# A minibinder against a bdelloid ribosomal protein

The target is a ribosomal protein from Bdelloidea, possibly a single domain of it. Its binding site combines a charged helical face, an adjoining loop rich in glycine and proline, and nearby strands bearing basic residues.

Target sequence: MSSTSKISREALHKSVDELLSYSHNKRKRNFIETIELQIILKNYNTLREKRFCGSIRLPYTIRPRHKICLYGDEEHCNEARTNNIPCMTTEDLKRLNKDKKKKRNLEHRYHTFLASETIIRLIPRLLGPGLGKAGKFPTLITHNETLAGKVQQIKSTLRVQLKKHANINVAIGHVNMTIEQVMINTNMSINFIIQLLRKKWANIEKIFIKSTMGKCHRLY

Starting binder, 68 residues: SELEEVARDHRNYLIEYLKEEGVSEEIIRELVEEFDRIYRESKSVLEFLIRFNEFFERVVFVVDDLQN

A model of the two together, with the target as the first chain:
């Protein structure tokens, strides 16, 4: 744990233990519950402060069920098939061209899209301006990275976005993680968010952690 | 050049996206100016694609913020 943390390890451990115990004592569901971190800001004027978006890769998977699809060249598509990652070729995309209903269905089915270099340069022409909702422009993947590695990176990356409200709600893990794994992800997430804020800890009023179906546990 | 063609396609995509989202012409102008700087600074198609990918994520954030 960082020496700059104002959250005791004992308090964090107790809260995470209670959170996971509650989730495990419930009837198993068809989904894996997300563990969320809620940060209430103070001394923060949303009208005068710069808004921000930042990301950090956490050591442990946040969303194991995150759905990813690849727009791939032949080499990437072969790799995708080996790793059971859904993929589409340039010809598949050409057949999809200009059909807004089919494009919308594709965007609803998957959370994130990847694209090979040769495909991403064509995306503006193939998918057109009708793609834009929810920011589903594909993320570039090069042949310097493995597809499996990139998929894991995406599932483990925390994205923080401060909007008009002085609250930050982010997913940092899931209930199938061990206590230690949740604690590590939580501490890294809090430290990352603190470093993004202008006044650091002076901008923090309260911190809570909760599972999807569980109660909030106060950490700060 | 190849870079010029790729950049032109992405520039048109950016502008059409912003127009479909109802973004004001003033904000479109500002974002296009930033796009043009990225294009001028890029030395290869790959560098441009990497920088555009990062830039467009910020554009989506800006658009979402404006609509809230």
């Amino acid at each position: 744990m960082s020496s700059t943390s104002k959250i005791s390890r004992e308090a964090l451990h107790k809260s995470v233990d209670e959170l996971l115990s509650y989730s495990h004592n419930k009837r198993k569901r068809n989904f894996i519950e997300t563990i969320e971190l809620q940060i209430i800001l103070k001394n923060y004027n949303t009208l005068r402060e710069k808004r921000f978006c930042g990301s950090i890769r956490l050591p442990y998977t946040i969303r194991p069920r995150h759905k990813i699809c690849l727009y791939g060249d032949e080499e990437h598509c072969n790799e995708a098939r080996t790793n059971n990652i859904p993929c589409m070729t340039t010809e598949d995309l050409k057949r999809l061209n200009k059909d807004k209903k089919k494009k919308r269905n594709l965007e609803h089915r998957y959370h994130t899209f990847l694209a090979s270099e040769t495909i991403i340069r064509l995306i503006p022409r193939l998918l057109g301006p009708g793609l834009g909702k929810a920011g589903k422009f594909p993320t570039l993947i090069t042949h310097n990275e493995t597809l499996a590695g990139k998929v894991q990176q995406i599932k483990s990356t925390l994205r923080v976005q401060l909007k008009k409200h002085a609250n930050i709600n982010v997913a940092i893990g899931h209930v199938n993680m061990t206590i230690e794994q949740v604690m590590i992800n939580t501490n890294m997430s809090i430290n990352f968010i603190i470093q993004l804020l202008r006044k650091k800890w002076a901008n923090i009023e309260k911190i809570f952690i909760k599972s999807t179906m569980g109660k909030c546990h106060r950490l700060y | 050049s190849e870079l010029e063609e790729v950049a032109r396609d992405h520039r048109n995509y950016l502008i059409e996206y912003l127009k479909e989202e109802g973004v004001s012409e003033e904000i479109i102008r500002e974002l296009v100016e930033e796009f043009d700087r990225i294009y001028r600074e890029s030395k290869s198609v790959l560098e441009f694609l990497i920088r555009f990918n990062e830039f467009f994520e910020r554009v989506v954030f800006v658009v979402d913020d404006l609509q809230n």

The binder engages the site through helices 1 and 3. Helix 1 runs from target R121 and R125 toward P129, while helix 3 passes target E117, I120 and F137 on its way to R159 and K163. Every substitution is in the binder, and each step is made on, and compared with, the running best. All structures and binding effects are model predictions, and experiments might show something different.

## The binder face near R121 and P129

The first step combines L49→E and F56→Q. Binder L49 rests against target I120 and R121, and F56 against target F137. Predicted affinity after these substitutions is greatly reduced. No reliable bound arrangement emerges. Both replace a hydrophobic side chain with a polar one, which probably weakens the nonpolar center of the interface, though their effects cannot be separated.

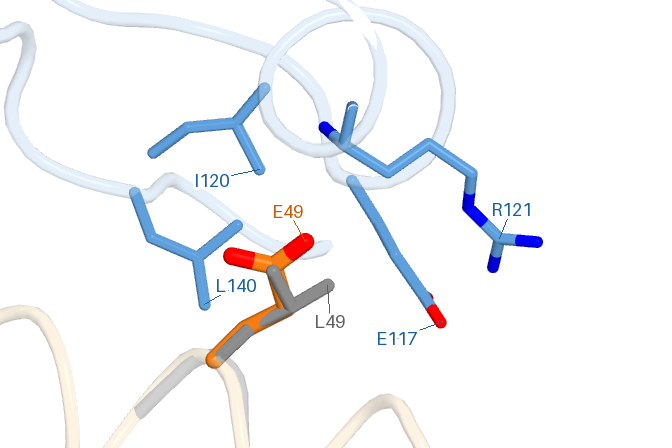
L49→E overlaid on the earlier pose near target I120 and R121, with the old side chain gray, the new one orange and target residues blue. Throughout, dashed lines are the polar contacts of just the one model drawn; the text counts only contacts that most of the models share.

V45→Q replaces a valine that only grazes target R121. The model indicates essentially unaltered binding, and the starting design remains the running best. Glutamine reaches target E117 as well as R121, but both contacts are marginal and apparently add little.

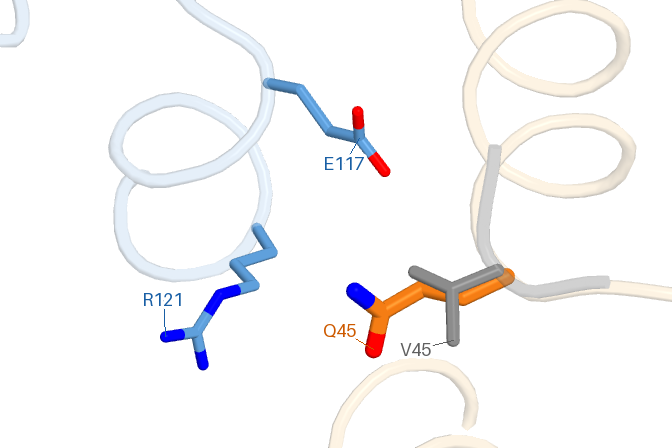
V45→Q beside target E117 and R121.

The next step pairs Y17→T with V45→R. Y17 has no persistent target contact, and V45 has only its slight one with R121. For predicted binding, the pair is very harmful. The binder is no longer placed with confidence, so contacts offer no explanation. Threonine may destabilize helix 1, or the new arginine may repel target R121.

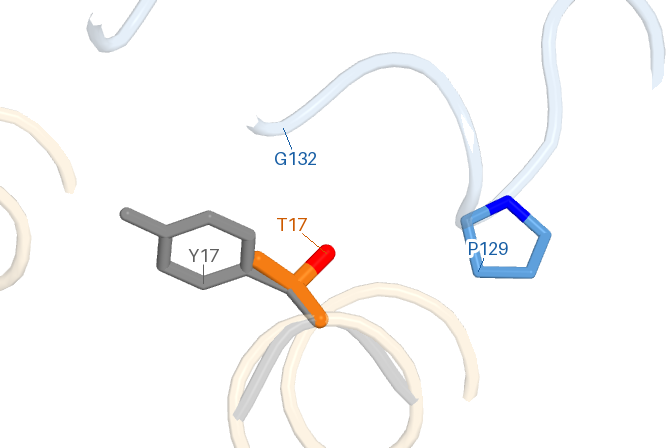
Y17→T overlaid on the earlier pose near target P129 and G132.

## Around P124 and F137

H10→F changes a helix 1 histidine that lies against target R121 and P124. With this substitution, the binder is expected to bind more tightly, and the variant becomes the running best. Phenylalanine keeps both contacts and adds target F137. A larger, nonpolar ring plausibly suits a surface formed by proline, phenylalanine and the aliphatic part of arginine.

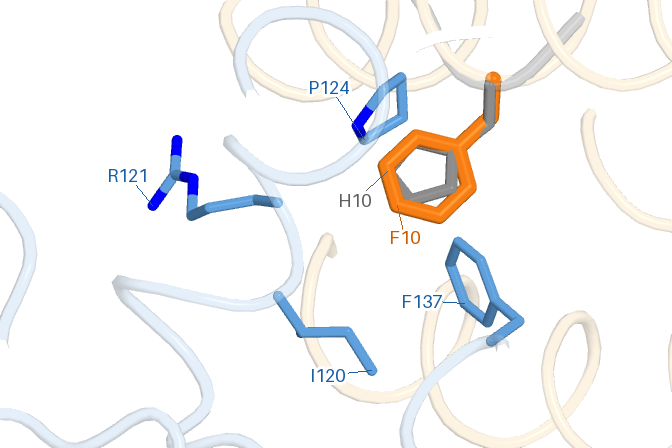
H10→F among target I120, R121, P124 and F137.

Y13→F removes the hydroxyl from a ring that spans target P124, G128, P129 and F137. In the model, the binder ends up binding about as well as before, and tyrosine is retained. Phenylalanine touches the same residues, suggesting that the hydroxyl contributes little.

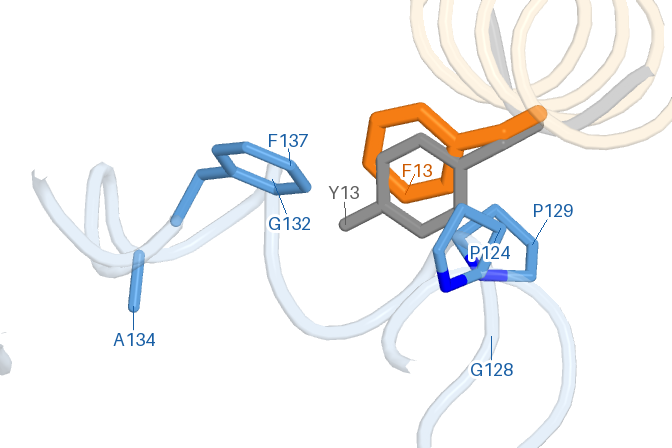
Y13→F with target P124, G128, P129 and F137.

F52→R replaces a helix 3 ring that sits against target F137. Computed affinity falls sharply. Arginine donates a hydrogen bond to the backbone of target P138 but gives up the F137 packing. Helix 1 contacts also shift: binder F10 exchanges R121 and F137 for I120, D9 gains P124, Y17 gains F137, and E20 leaves P129. One hydrogen bond seems poor compensation for placing a charge in this hydrophobic cluster.

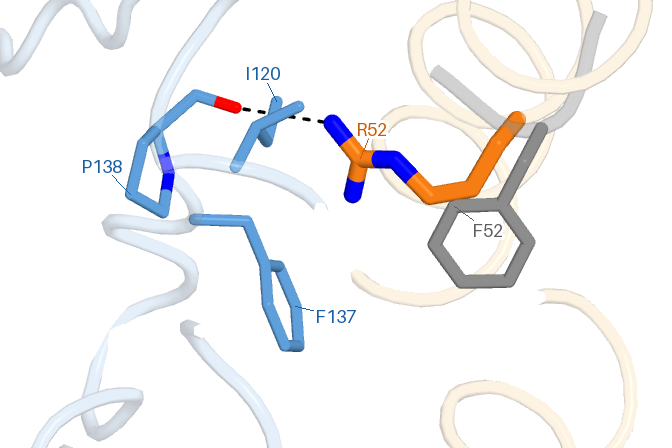
F52→R near target I120, F137 and P138.

L46→K and N53→S are made together. L46 contacts target E117, while N53 hydrogen-bonds to the backbone of target P138 and L140 and rests on T139. The model reports severely impaired binding. Lysine keeps E117 and adds target T142, whereas serine merely brushes L140. Serine is probably too short to make the backbone hydrogen bonds, although lysine may share responsibility.

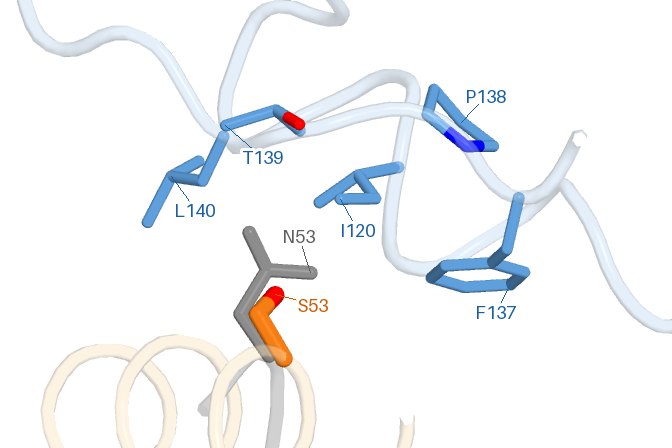
N53→S beside target P138, T139 and L140.

V6→I and F10→P both alter helix 1, where V6 contacts target R121 and F10 contacts R121, P124 and F137. The combination is predicted to be strongly detrimental to binding. No dependable pose is obtained. Proline is the likelier cause, since it removes the ring and lacks the amide hydrogen that a helix needs.

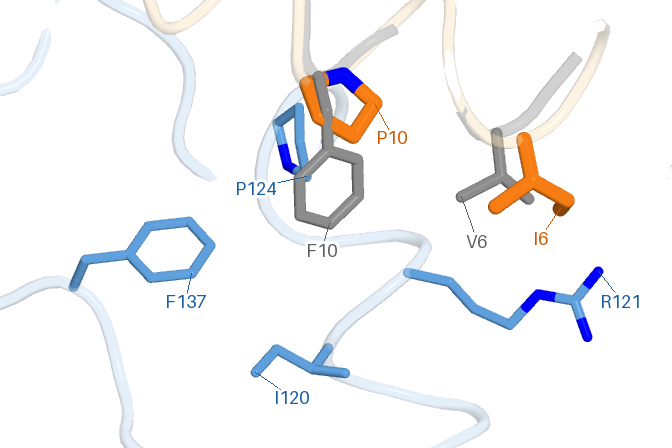
F10→P and V6→I overlaid on the earlier pose near target R121, P124 and F137.

## The rim of the interface

R58→M changes a helix 3 residue with no lasting target contact. The resulting binder is expected to bind less tightly, so arginine stays. Methionine makes no lasting contact either, leaving the loss unexplained by the interface. Arginine may help stabilize the binder itself.

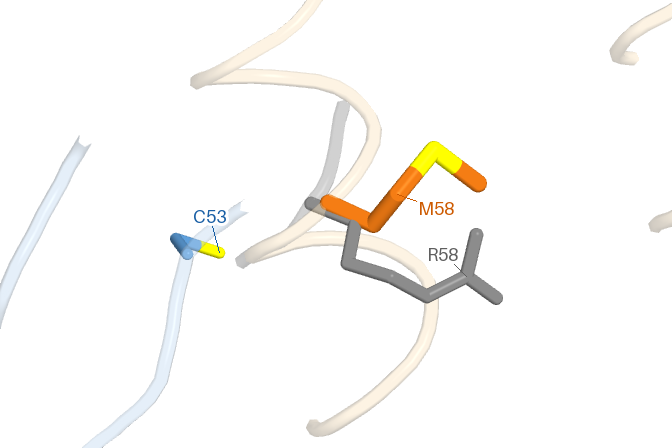
R58→M with target C53.

E16→K reverses the charge of a side chain resting on target P129. The modelled binder ends up binding much as before, and the substitution is not kept. Lysine also rests on P129, probably because this contact uses the aliphatic stem that both residues share.

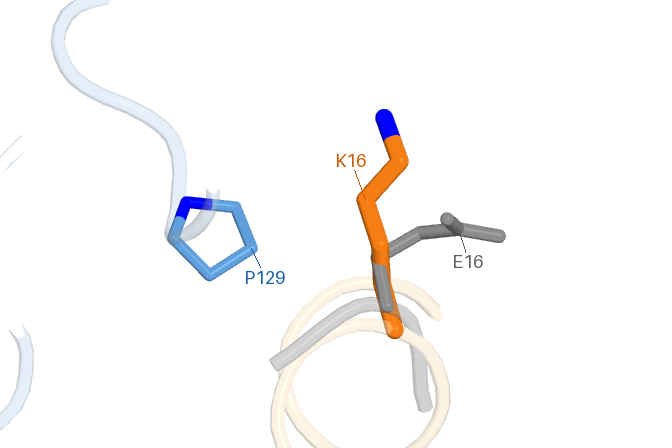
E16→K beside target P129.

V45→Y and R58→Y put tyrosines where valine skims target R121 and arginine has no regular target partner. Predicted affinity after the pair is much lower. Y45 nevertheless packs against R121 and hydrogen-bonds to it, Y58 grazes target R51, and binder F61 gains target K163, while L46 loses E117. That lost contact or the removal of R58, already unfavorable alone, could outweigh the additions.

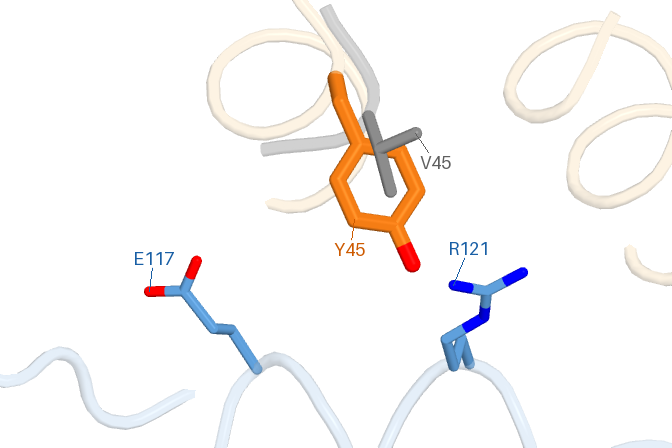
V45→Y near target E117 and R121.

V45→I slightly enlarges the valine at the edge of target R121. Model output shows binding essentially unaltered, and valine is retained. Isoleucine is just as peripheral. Together with the glutamine result, this suggests that position 45 tolerates moderately sized neutral residues without profiting from them.

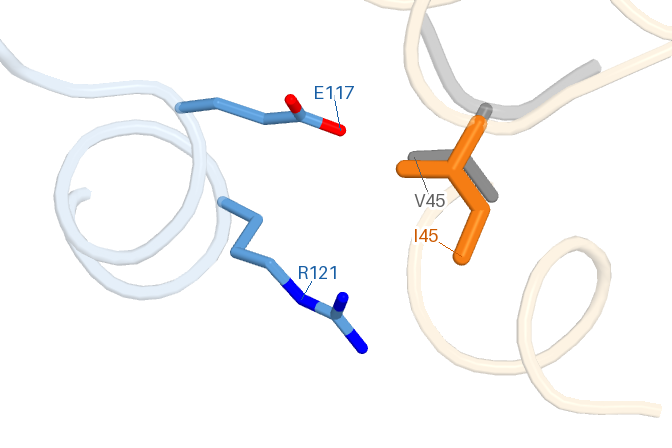
V45→I near target E117 and R121.

## The loop from G128 to F137

E20→M and F52→W change binder residues that contact target P129 and F137, respectively. For predicted binding, the pair is beneficial, and both are carried into the running best alongside F10. Methionine covers P129 and extends to target G130, while tryptophan stays on F137. A flexible nonpolar chain may fit the loop better than glutamate, and the larger ring may bury more surface, but neither is tested alone.

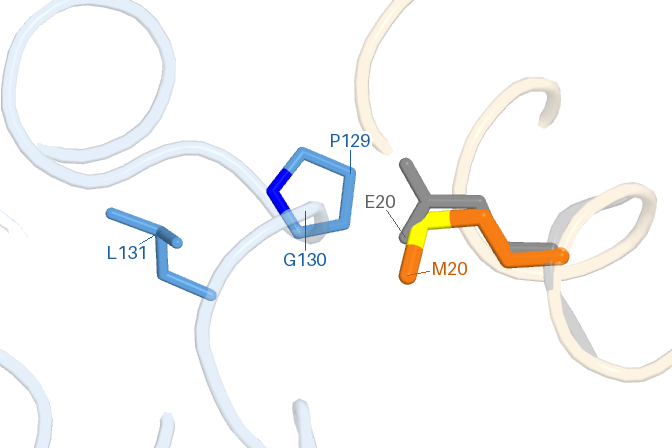
E20→M beside target P129, G130 and L131.

Y13→Q replaces the ring that now contacts target P124, G128, P129, A134 and F137. The variant is expected to bind far less tightly. Glutamine retains only P124 and P129. Binder Y17 shifts from target A134 to G132, M20 loses G130, and F56 loses A134. Since phenylalanine is tolerated here, the broad aromatic surface appears to be what seats the binder against this loop.

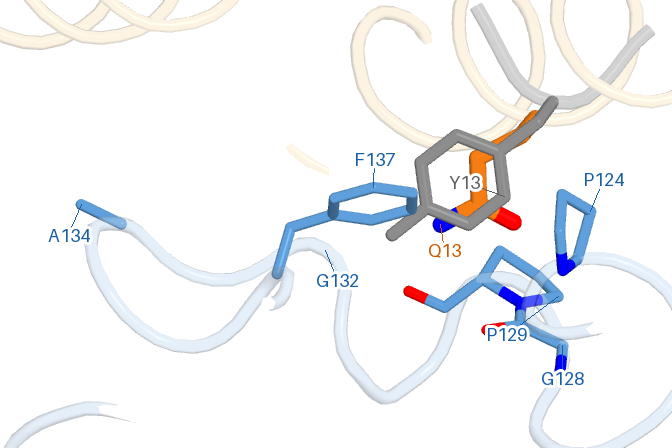
Y13→Q with target P124, G128, P129, A134 and F137.

## The flanks of the interface

L46→K and F61→E alter opposite ends of the helix 3 contact surface. L46 touches target E117, and F61 lies across target R51, F52, C53 and Q161. The binder ends up binding worse in the prediction. Lysine still contacts E117 but forms no salt bridge, glutamate barely reaches C53 and Q161, and binder E2 stops packing against R121. Either substitution could account for the decline.

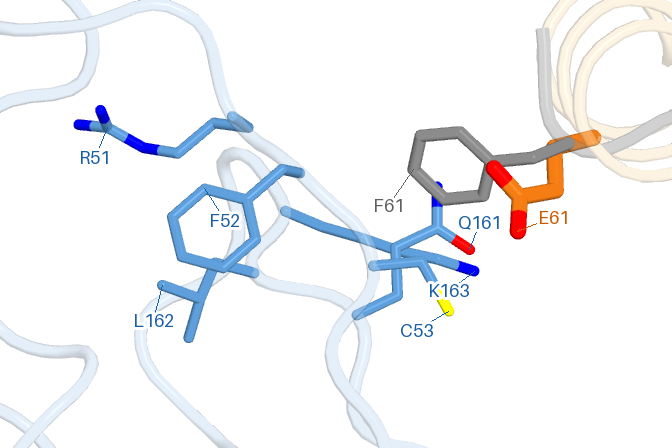
F61→E near target R51, F52, C53 and Q161.

F61→E is next paired with V6→I, at the valine that contacts target R121. Computed affinity is about unchanged, and neither substitution is kept. Isoleucine maintains the R121 contact, and glutamate packs against target C53 and Q161, although binder E2, M20 and F56 lose packing with R121, G130 and A134, respectively. The ring at 61 thus seems dispensable, which points to L46→K in the previous step, unless isoleucine offsets a loss here.

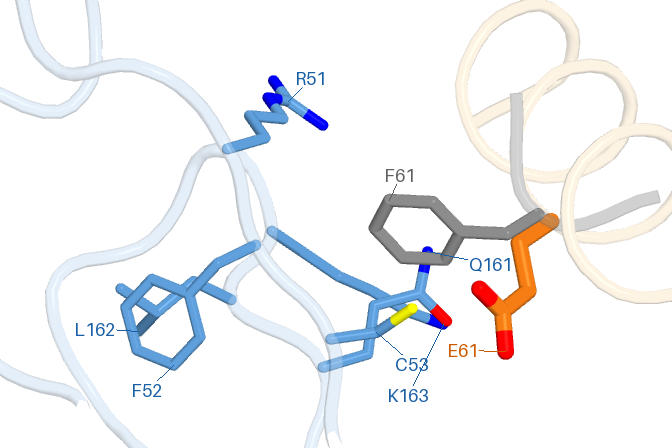
F61→E with target C53, Q161 and neighboring residues.

E2→Y and V6→W change two residues that pack against target R121, with E2 also forming a salt bridge to it. The model indicates heavily impaired binding. It finds no trustworthy placement for the binder. Removing the acid eliminates a charge pair, and tryptophan may be too bulky for a position that accommodates valine or isoleucine.

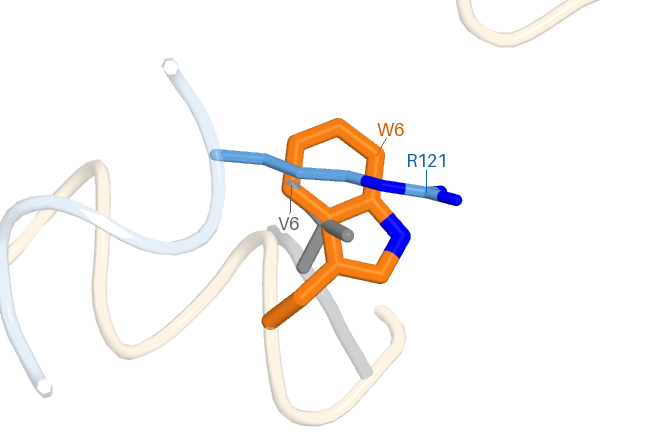
V6→W beside target R121.

L46→V and V60→M change helix 3 residues that contact target E117 and G135, respectively. For modelled binding, the combination is highly damaging. The bound arrangement becomes uncertain, so the cause is unresolved. Valine is shorter and less favorable in a helix than leucine, while methionine may crowd a close approach to the glycine.

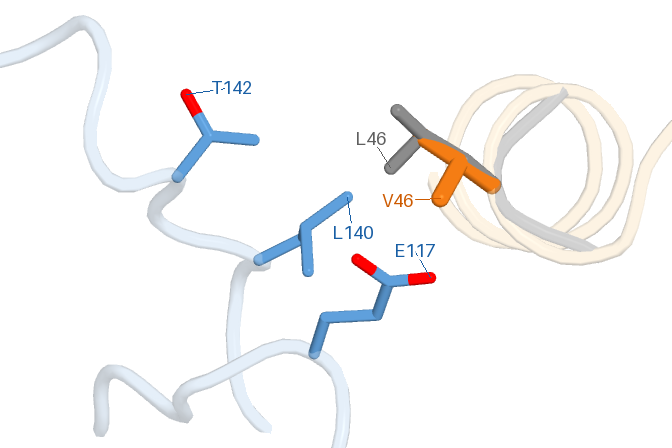
L46→V overlaid on the earlier pose near target E117, L140 and T142.

## What the target wants from a binder

The best design overall carries H10→F, E20→M and F52→W. It is predicted to bind far better than the starting design, with a confidently modelled interface.

Final binder: SELEEVARDFRNYLIEYLKMEGVSEEIIRELVEEFDRIYRESKSVLEFLIRWNEFFERVVFVVDDLQN

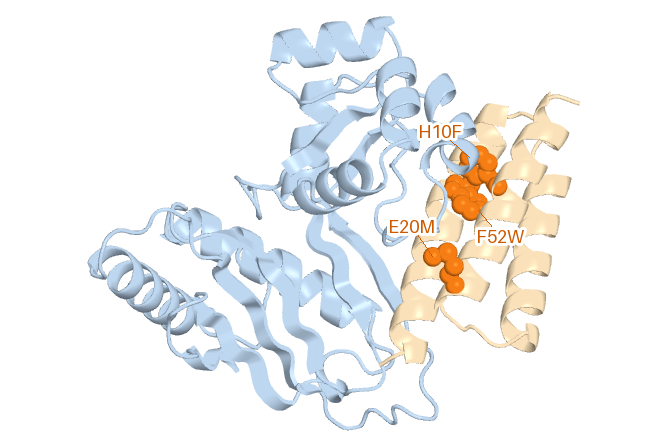
The final complex, with the target pale blue, the binder pale orange and side chains that differ from the start as orange spheres.

The predictions favor an aromatic cluster around target F137 and P124, with phenylalanine at binder position 10, tyrosine or phenylalanine at 13, and a large ring at 52. Binder L49 and F56 complete this hydrophobic center, and M20, introduced with W52, covers target P129 and G130. Asparagine at 53 supplies hydrogen bonds to the target backbone, and leucine at 46 appears worth keeping, though neither is tested alone.

Around this center, the modelled complex pairs acidic binder residues with basic target residues: E2 with R121, D9 with R125, E57 with R159, D64 with K163 and D65 with R51. Positions 16 and 45, and probably 61, allow some variation.

The predictions argue against glutamine at 13, arginine at 52 and replacement of R58, despite its lack of steady target contact. Less directly, they disfavor polar residues at 49 and 56, proline within helix 1, and bulky aromatics at positions 2 and 6. Added contacts at the rim do not by themselves improve predicted binding.